The starting design was a nanobody of 114 residues, set against a bacterial DUF6883 domain-containing protein.

Target sequence: MKIPNDSLAYIPPGKLTAHLLSETHSVGKSKAKLFRSIGYNELNISLLKEGLLSIAHNEEILDAQSSEHGVKYLVEGLLQTPAGGTLKIRTIWIIDKGQDRPRFVTAYPV

Starting nanobody: QVQLQESGGGLVQAGGSLRLSCAASGSTYRIASMGWYRQAPGKQREFVAISASSGTFYAGSVKGRFTISRDNAKNTVYLQMNSLEPEDTAVYYCNVAVRFNEYWGQGTQVTVSA

Backbone model:
Amino acid sequence: MKIPNDSLAYIPPGKLTAHLLSETHSVGKSKAKLFRSIGYNELNISLLKEGLLSIAHNEEILDAQSSEHGVKYLVEGLLQTPAGGTLKIRTIWIIDKGQDRPRFVTAYPV
Amino acid sequence: QVQLQESGGGLVQAGGSLRLSCAASGSTYRIASMGWYRQAPGKQREFVAISASSGTFYAGSVKGRFTISRDNAKNTVYLQMNSLEPEDTAVYYCNVAVRFNEYWGQGTQVTVSA
Repeated sequence: MKIPNDSLAYIPPGKLTAHLLSETHSVGKSKAKLFRSIGYNELNISLLKEGLLSIAHNEEILDAQSSEHGVKYLVEGLLQTPAGGTLKIRTIWIIDKGQDRPRFVTAYPV
Repeated sequence: QVQLQESGGGLVQAGGSLRLSCAASGSTYRIASMGWYRQAPGKQREFVAISASSGTFYAGSVKGRFTISRDNAKNTVYLQMNSLEPEDTAVYYCNVAVRFNEYWGQGTQVTVSA
């Protein structure tokens, strides 16, 4: 089973630059050097976005967790990295209570 | 709830070595990745190293000097830090990813004197 409405999954504008690639933003700073070390940067951020969305669209749910804020979904897949390798990555998406589109929350290597 | 216990920090002269350890307990789920981050005074927390089944990854500033390793039977991650420099002075935090959450240790101080 895939994420409900997986074709409607989205990444909030600026989420990747502010939270995964920013070396100065406190929310995302802990992962910036990781993603930069595998070749992502501001010039090719669309590749990361496309890779994360492809995982949401094509892979099956590994886990789901309900909360007062909505339902989180855990999906894993492979990213083809700009540095020339692949990275197995776990992505977390949420459908907020009262909403119908899966929203990207975070990702980490597995 | 996952609990993390870091150890191995301390004071060392430049050029020296330290080995950090972080043991995770209380997880009913497999731990996906274990890693180390650091925060120097007046700076933001930054990535140091991470061990996942797909590979190990290092910040450029520590590559070649630091080695991360993991004992899955003990749910413990290690950071061997060699050729330490004063710029490595920081609180080092263990980070563990499990299911939908990340967990952080309370940190261990590493101080490298000139």

With each chain numbered sequentially, the nanobody's CDR3 laid Phe100 across the target's strands and paired Arg99 with the target's Asp63. CDR2 gathered around the target's Pro109 and Val110, while its Phe57 covered a greasy patch nearby. From the framework, Glu46 and Phe47 met the target helix carrying Lys33 and Leu34.

Every structure and binding effect here was computed, and none was measured. Each mutant was built on the best design so far, called the working design, and compared with it.

## S54G/R99G

With S54G/R99G, predicted affinity fell. The binder's Ser54 had hydrogen-bonded to the backbone of the target's Val110, and Arg99 had formed a salt bridge with Asp63. Glycine removes both side chains and loosens the loops. The mutant had no reliable pose, and neither edit could be blamed individually.

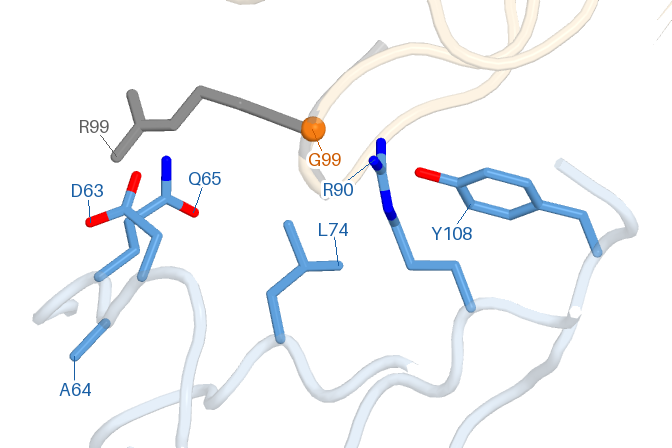
R99G near the target's Asp63 and Tyr108, with the old side chain gray, the new one orange and target residues blue. Only one of the repeated predictions is pictured each time, with dashes for its possible hydrogen bonds; the text counts only contacts that most of the models share.

## S54G/F100Y

S54G/F100Y yielded a binder expected to grip less firmly. Tyr100 kept much of phenylalanine's packing and added hydrogen bonds to the target's Asp63, Ala64 and Gln65. Gly54 retained only its backbone bond to the target's Val110. Either the lost serine contacts or the cost of burying a hydroxyl may have outweighed the new bonds.

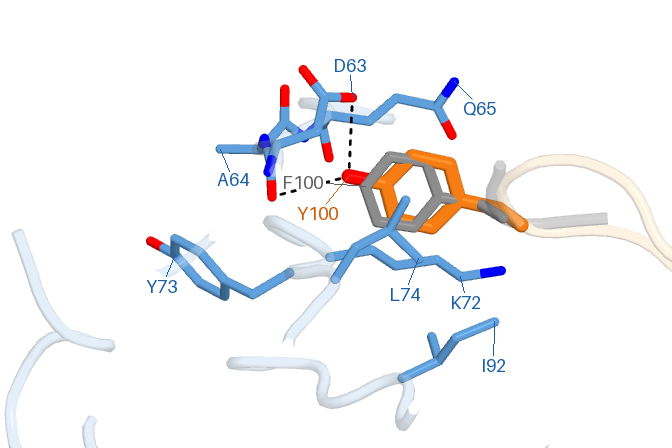
F100Y among the target's Asp63, Gln65, Lys72, Leu74 and Ile92.

## A97S

Computationally, the A97S mutant bound better, and it became the working design. Ser97 rested on the target's Tyr108, as alanine had, and the binder's Tyr37 gained contact with the target's Lys31. The hydroxyl showed no new bond to the target, so a subtle shift in seating may have been responsible.

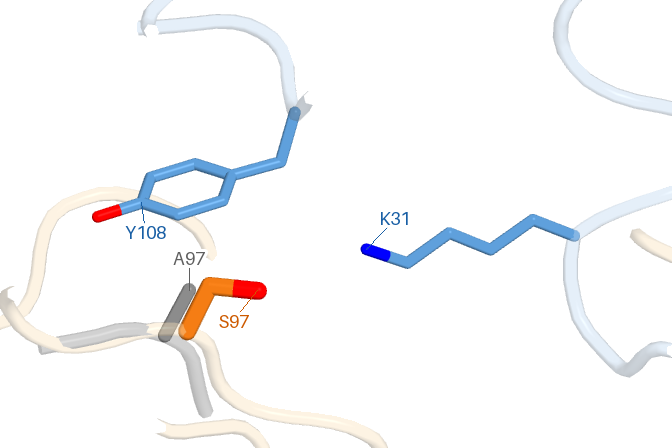
A97S beside the target's Lys31 and Tyr108.

## S97G/R99G

The S97G/R99G mutant was predicted to bind less tightly. Gly97 only grazed the target's Tyr108, which also lost contact with the binder's Ala32. Gly99 kept its backbone bond to Tyr108 but gave up the Asp63 salt bridge. Thinner packing or a floppier CDR3 could explain the decline, despite new backbone bonds nearby.

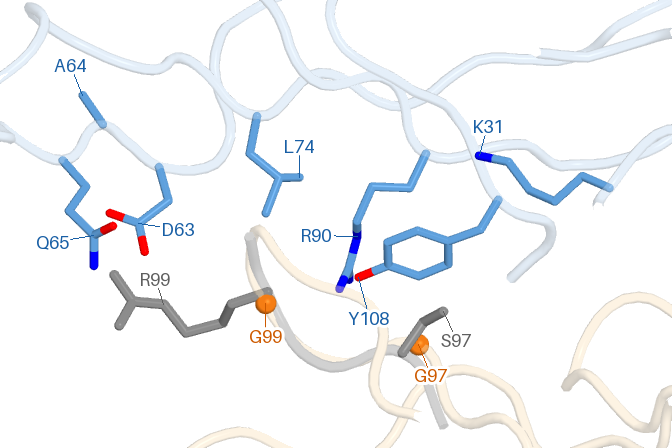
S97G/R99G with the target's Lys31, Asp63 and Tyr108.

## E102K

The next edit was E102K, and the modelled outcome was a steep decline. In the working design, Glu102 of CDR3 formed a salt bridge with the target's Lys31. No dependable pose emerged for the mutant, but reversing the charge would plausibly turn that attraction into repulsion.

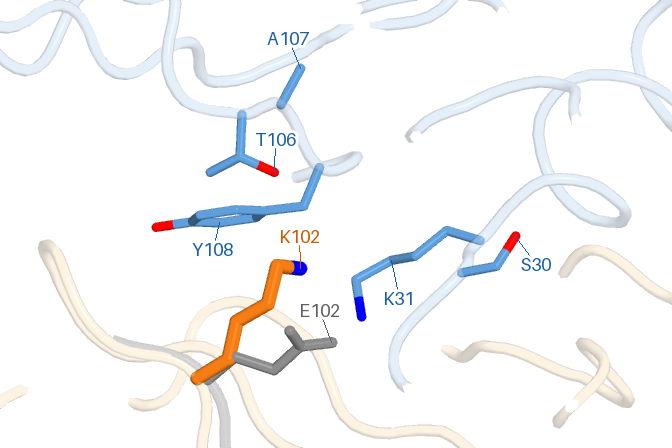
E102K near the target's Ser30, Lys31 and Tyr108.

## R30S/A32P

For R30S/A32P, the computed verdict was an improved binder, and both CDR1 edits were carried forward. The binder's Arg30 had sat close to the target's Arg90, positive beside positive, whereas Ser30 made no lasting contact. Pro32 leaned on the target's Val110, where alanine had touched Tyr108, and the binder's Ser33 gained a bond to the Pro109 backbone. Relief of repulsion and a stiffer loop were both plausible contributors.

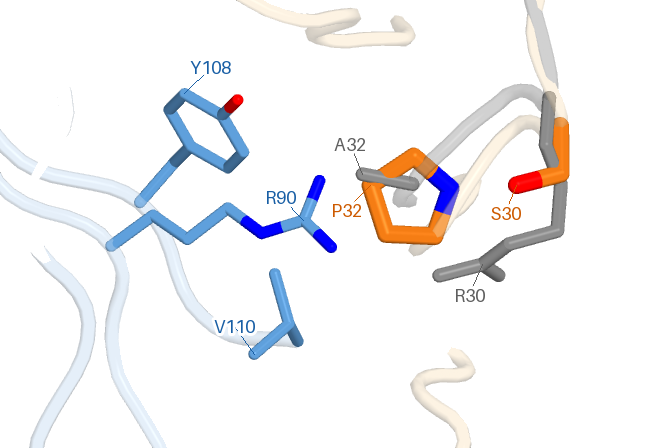
R30S/A32P with the target's Arg90, Tyr108 and Val110.

## P32S/S54D

With P32S/S54D, predicted affinity dropped sharply, and the complex could not be modelled with confidence. Both original residues had touched the target's Val110, Pro32 through packing and Ser54 through hydrogen bonds. Serine would relax CDR1, while aspartate cannot donate a side-chain hydrogen bond as Ser54 could. Either might have unsettled this corner.

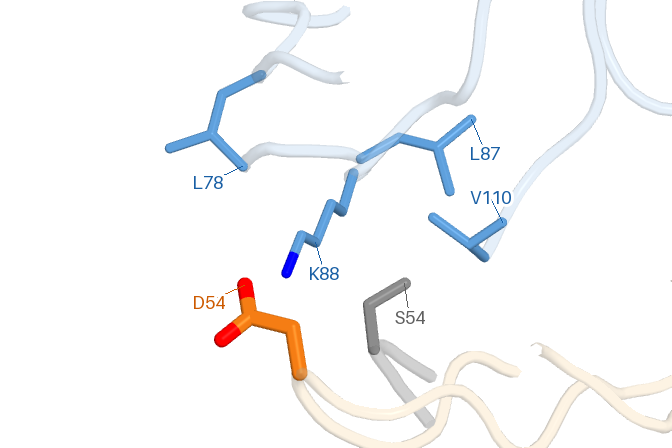
S54D near the target's Leu87, Lys88 and Val110.

## S54N

S54N gave a binder with a weaker modelled grip. Asn54 reached the backbone of the target's Thr86 but lost both of serine's bonds to Val110. The binder's Ala52 also slipped off Val110, although Ser33 and Ser53 gained contacts there. This isolated edit suggested that serine's short reach suited the CDR2 turn.

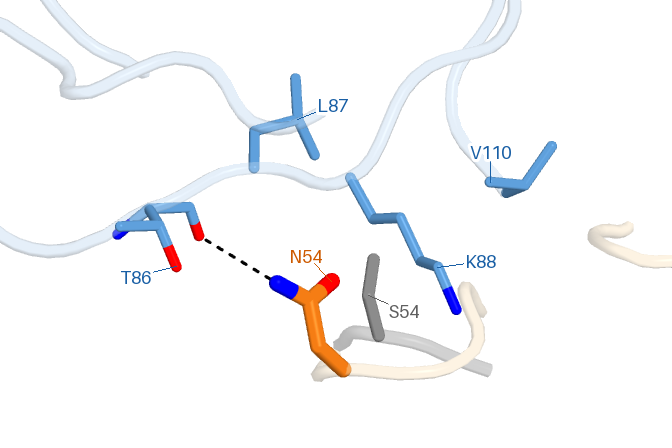
S54N among the target's Thr86, Lys88 and Val110.

## S33R

In the calculations, S33R bound far less favorably than the working design. The binder's Ser33 had sat close enough to hydrogen-bond with the backbone of the target's Pro109. Arginine probably needed more room than this spot offered, though no trustworthy pose was available to confirm a clash.

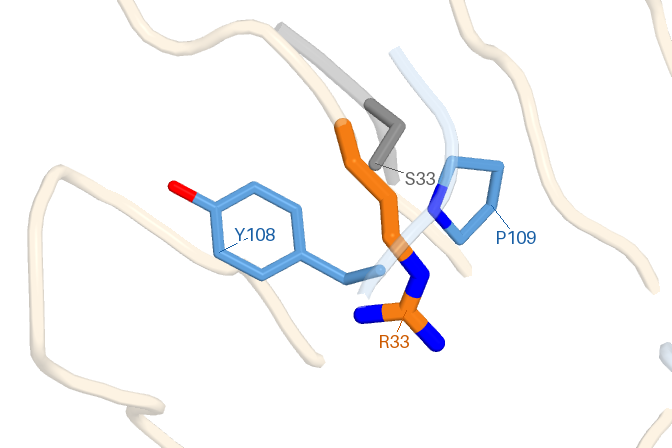
S33R beside the target's Tyr108 and Pro109.

## P32T/A52R

The P32T/A52R mutant was expected to bind much less tightly, and its placement was uncertain. The binder's Pro32 and Ala52 had both nestled against the target's Val110, with Ala52 also touching Pro109. A long, charged arginine seemed a poor fit there, but losing the proline could also have mattered.

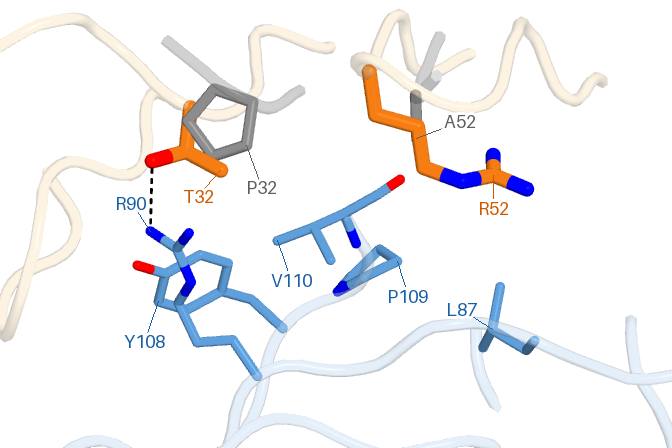
P32T/A52R with the target's Arg90, Pro109 and Val110.

## F100V

Another CDR3 edit, F100V, brought a decline in predicted binding. Phenylalanine had spanned the target's Asp63 to Gln65, Lys72 to Leu74, and Ile92. Valine reached only Gln65, Lys72 and Leu74. Being hydrophobic was apparently insufficient: this broad surface seemed to need a broad side chain.

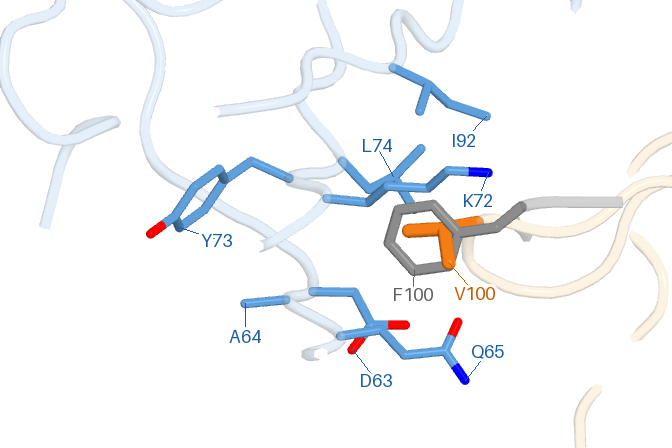
F100V against the target's Gln65, Lys72, Leu74 and Ile92.

## F57D/F100A

The computed verdict on F57D/F100A was a badly impaired binder, with no convincing pose. The edits stripped aromatic rings from two separate patches. The binder's Phe57 had covered the target's Leu34, Ile38 and Leu87, and Phe100 the strands around Leu74 and Ile92. Neither aspartate nor alanine was likely to replace that packing.

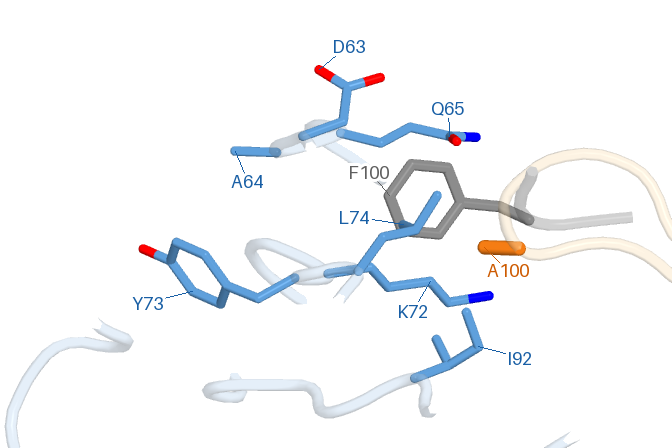
F100A with the target's Gln65, Lys72, Leu74 and Ile92.

## F57D

With F57D alone, predicted affinity decreased, though less severely. Asp57 found a hydrogen bond to the target's Ser37 but abandoned Leu34, Ile38 and Leu87, apparently a poor trade on such a nonpolar patch. The milder loss implied that F100A had added damage of its own to the double mutant.

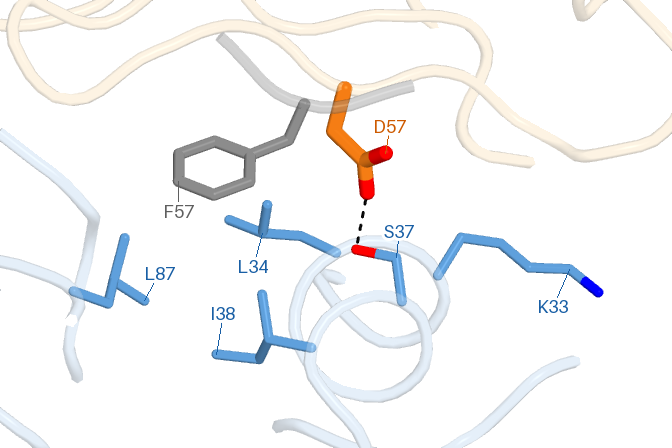
F57D near the target's Leu34, Ser37, Ile38 and Leu87.

## E102D

E102D yielded a binder expected to grip about as firmly, and it was not kept. By now the binder's Glu102 only brushed the target's Lys29 and Lys31, while Asp102 made a salt bridge with Lys31. Set beside E102K, this suggested that charge mattered more here than length or any particular bridge.

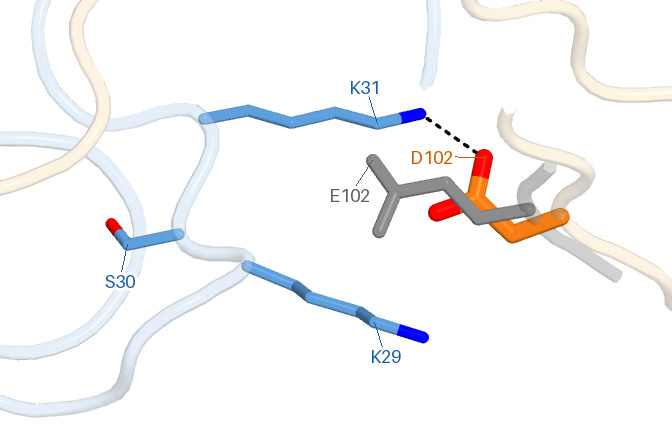
E102D beside the target's Lys29, Ser30 and Lys31.

## F57I

Computationally, F57I bound more favorably, and it joined the working design. Ile57 covered the same target residues as phenylalanine: Leu34, Ile38 and Leu87. Around it, the binder's Tyr58 gained a backbone bond to Ser37, Ser54 bonded to the Lys88 backbone, and Pro32 met Arg90. The smaller, branched side chain may have let the binder settle closer while keeping the patch covered.

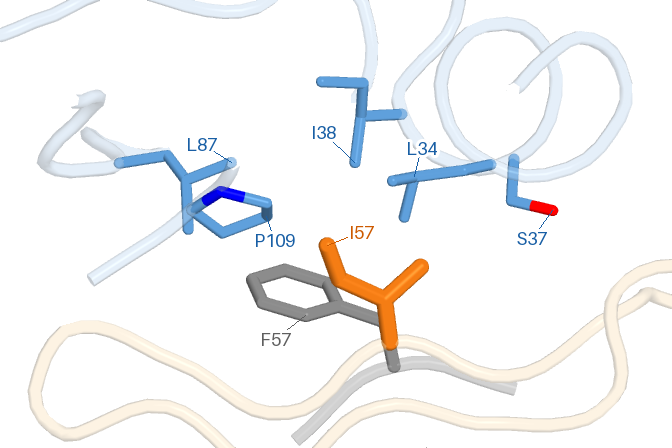
F57I among the target's Leu34, Ser37, Ile38 and Leu87.

## S33A/R99G

The S33A/R99G mutant was predicted to bind about as well as the working design, which stayed unchanged. Ala33 lost serine's bond to the target's Pro109, and Gly99 lost the Asp63 salt bridge while keeping its backbone bond to Tyr108. Added packing from the binder's Gln44, Glu46 and Ile50 may have compensated. Arg99 was dispensable in this setting, which cast doubt on it as the sole cause of the earlier R99G losses.

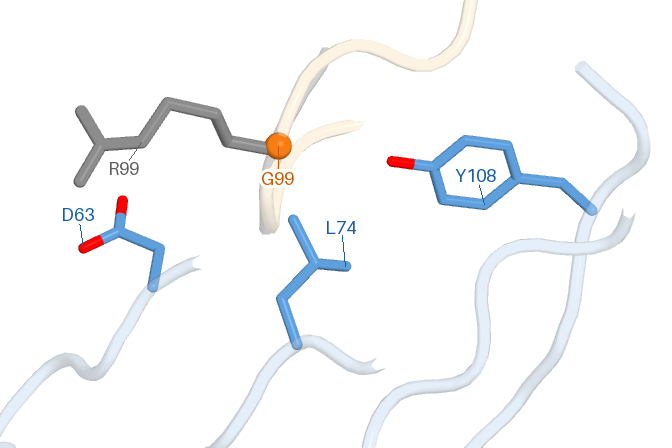
R99G with the target's Asp63, Leu74 and Tyr108.

## R99F/F100D

The paired edits R99F/F100D led to a decline in modelled binding. Phe99 took over most of the target surface that Phe100 had covered, giving up arginine's salt bridge with Asp63, while Asp100 paired with the target's Lys72. The binder's Tyr58 also lost its bond to Ser37. Moving the ring along by one residue apparently made an imperfect substitute.

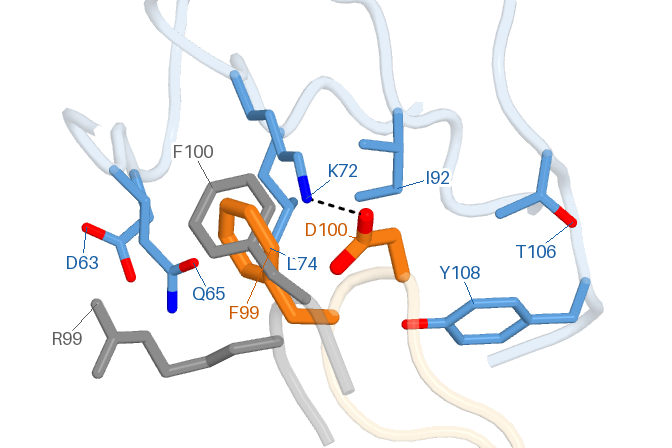
R99F/F100D among the target's Asp63, Lys72, Leu74 and Ile92.

## T28S

For T28S, the predicted verdict was an equivalent binder, and the edit was set aside. Neither threonine nor serine at this CDR1 position held a consistent contact with the target, so removing a methyl group had little to act on.

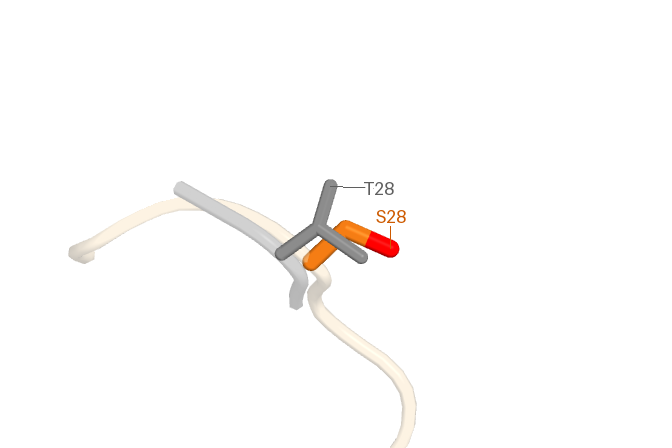
T28S, with no target residue close enough to be drawn.

## S97T

With S97T, predicted affinity stayed about level, and serine was retained. The binder's Thr97 lay against the target's Tyr108 just as Ser97 had. The site seemed to have room for an extra methyl group without rewarding it.

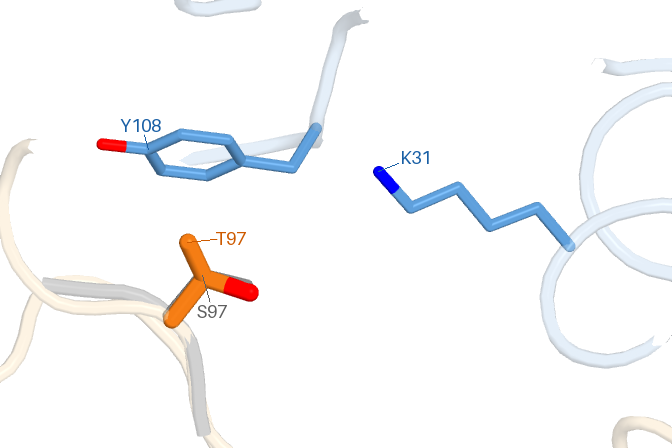
S97T beside the target's Lys31 and Tyr108.

## What the target wants

The best design overall carried R30S/A32P/F57I/A97S. It was predicted to bind far better than the starting nanobody, with a confidently modelled interface.

Final nanobody: QVQLQESGGGLVQAGGSLRLSCAASGSTYSIPSMGWYRQAPGKQREFVAISASSGTIYAGSVKGRFTISRDNAKNTVYLQMNSLEPEDTAVYYCNVSVRFNEYWGQGTQVTVSA

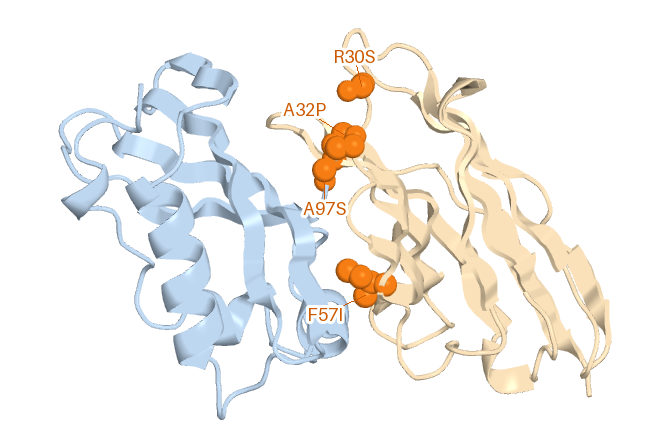
The whole final complex, with the target pale blue, the binder pale orange and side chains that differ from the start as orange spheres.

The predictions favored two hydrophobic anchors on the binder. Position 100 did best with phenylalanine spread over the target's strands around Leu74 and Ile92. Position 57 preferred isoleucine against Leu34, Ile38 and Leu87. Shrinking the first anchor or putting aspartate at the second weakened predicted binding.

Around the target's Tyr108, Pro109 and Val110, the models favored compact binder residues: proline at 32, serine at 33 and 54, alanine at 52, and serine or threonine at 97. Arg99 looked less essential, since its backbone bond survived substitution. The framework's Glu46 and Phe47 also sat in the interface but were never varied.

On charge, the predictions favored an acidic residue at binder position 102, near the target's Lys31. They also favored serine over arginine at 30, near Arg90, although that edit was only tested together with Pro32. The things to avoid were positive charge facing these basic residues, bulky side chains crowding Pro109 and Val110, and new hydrogen bonds bought at the expense of hydrophobic packing.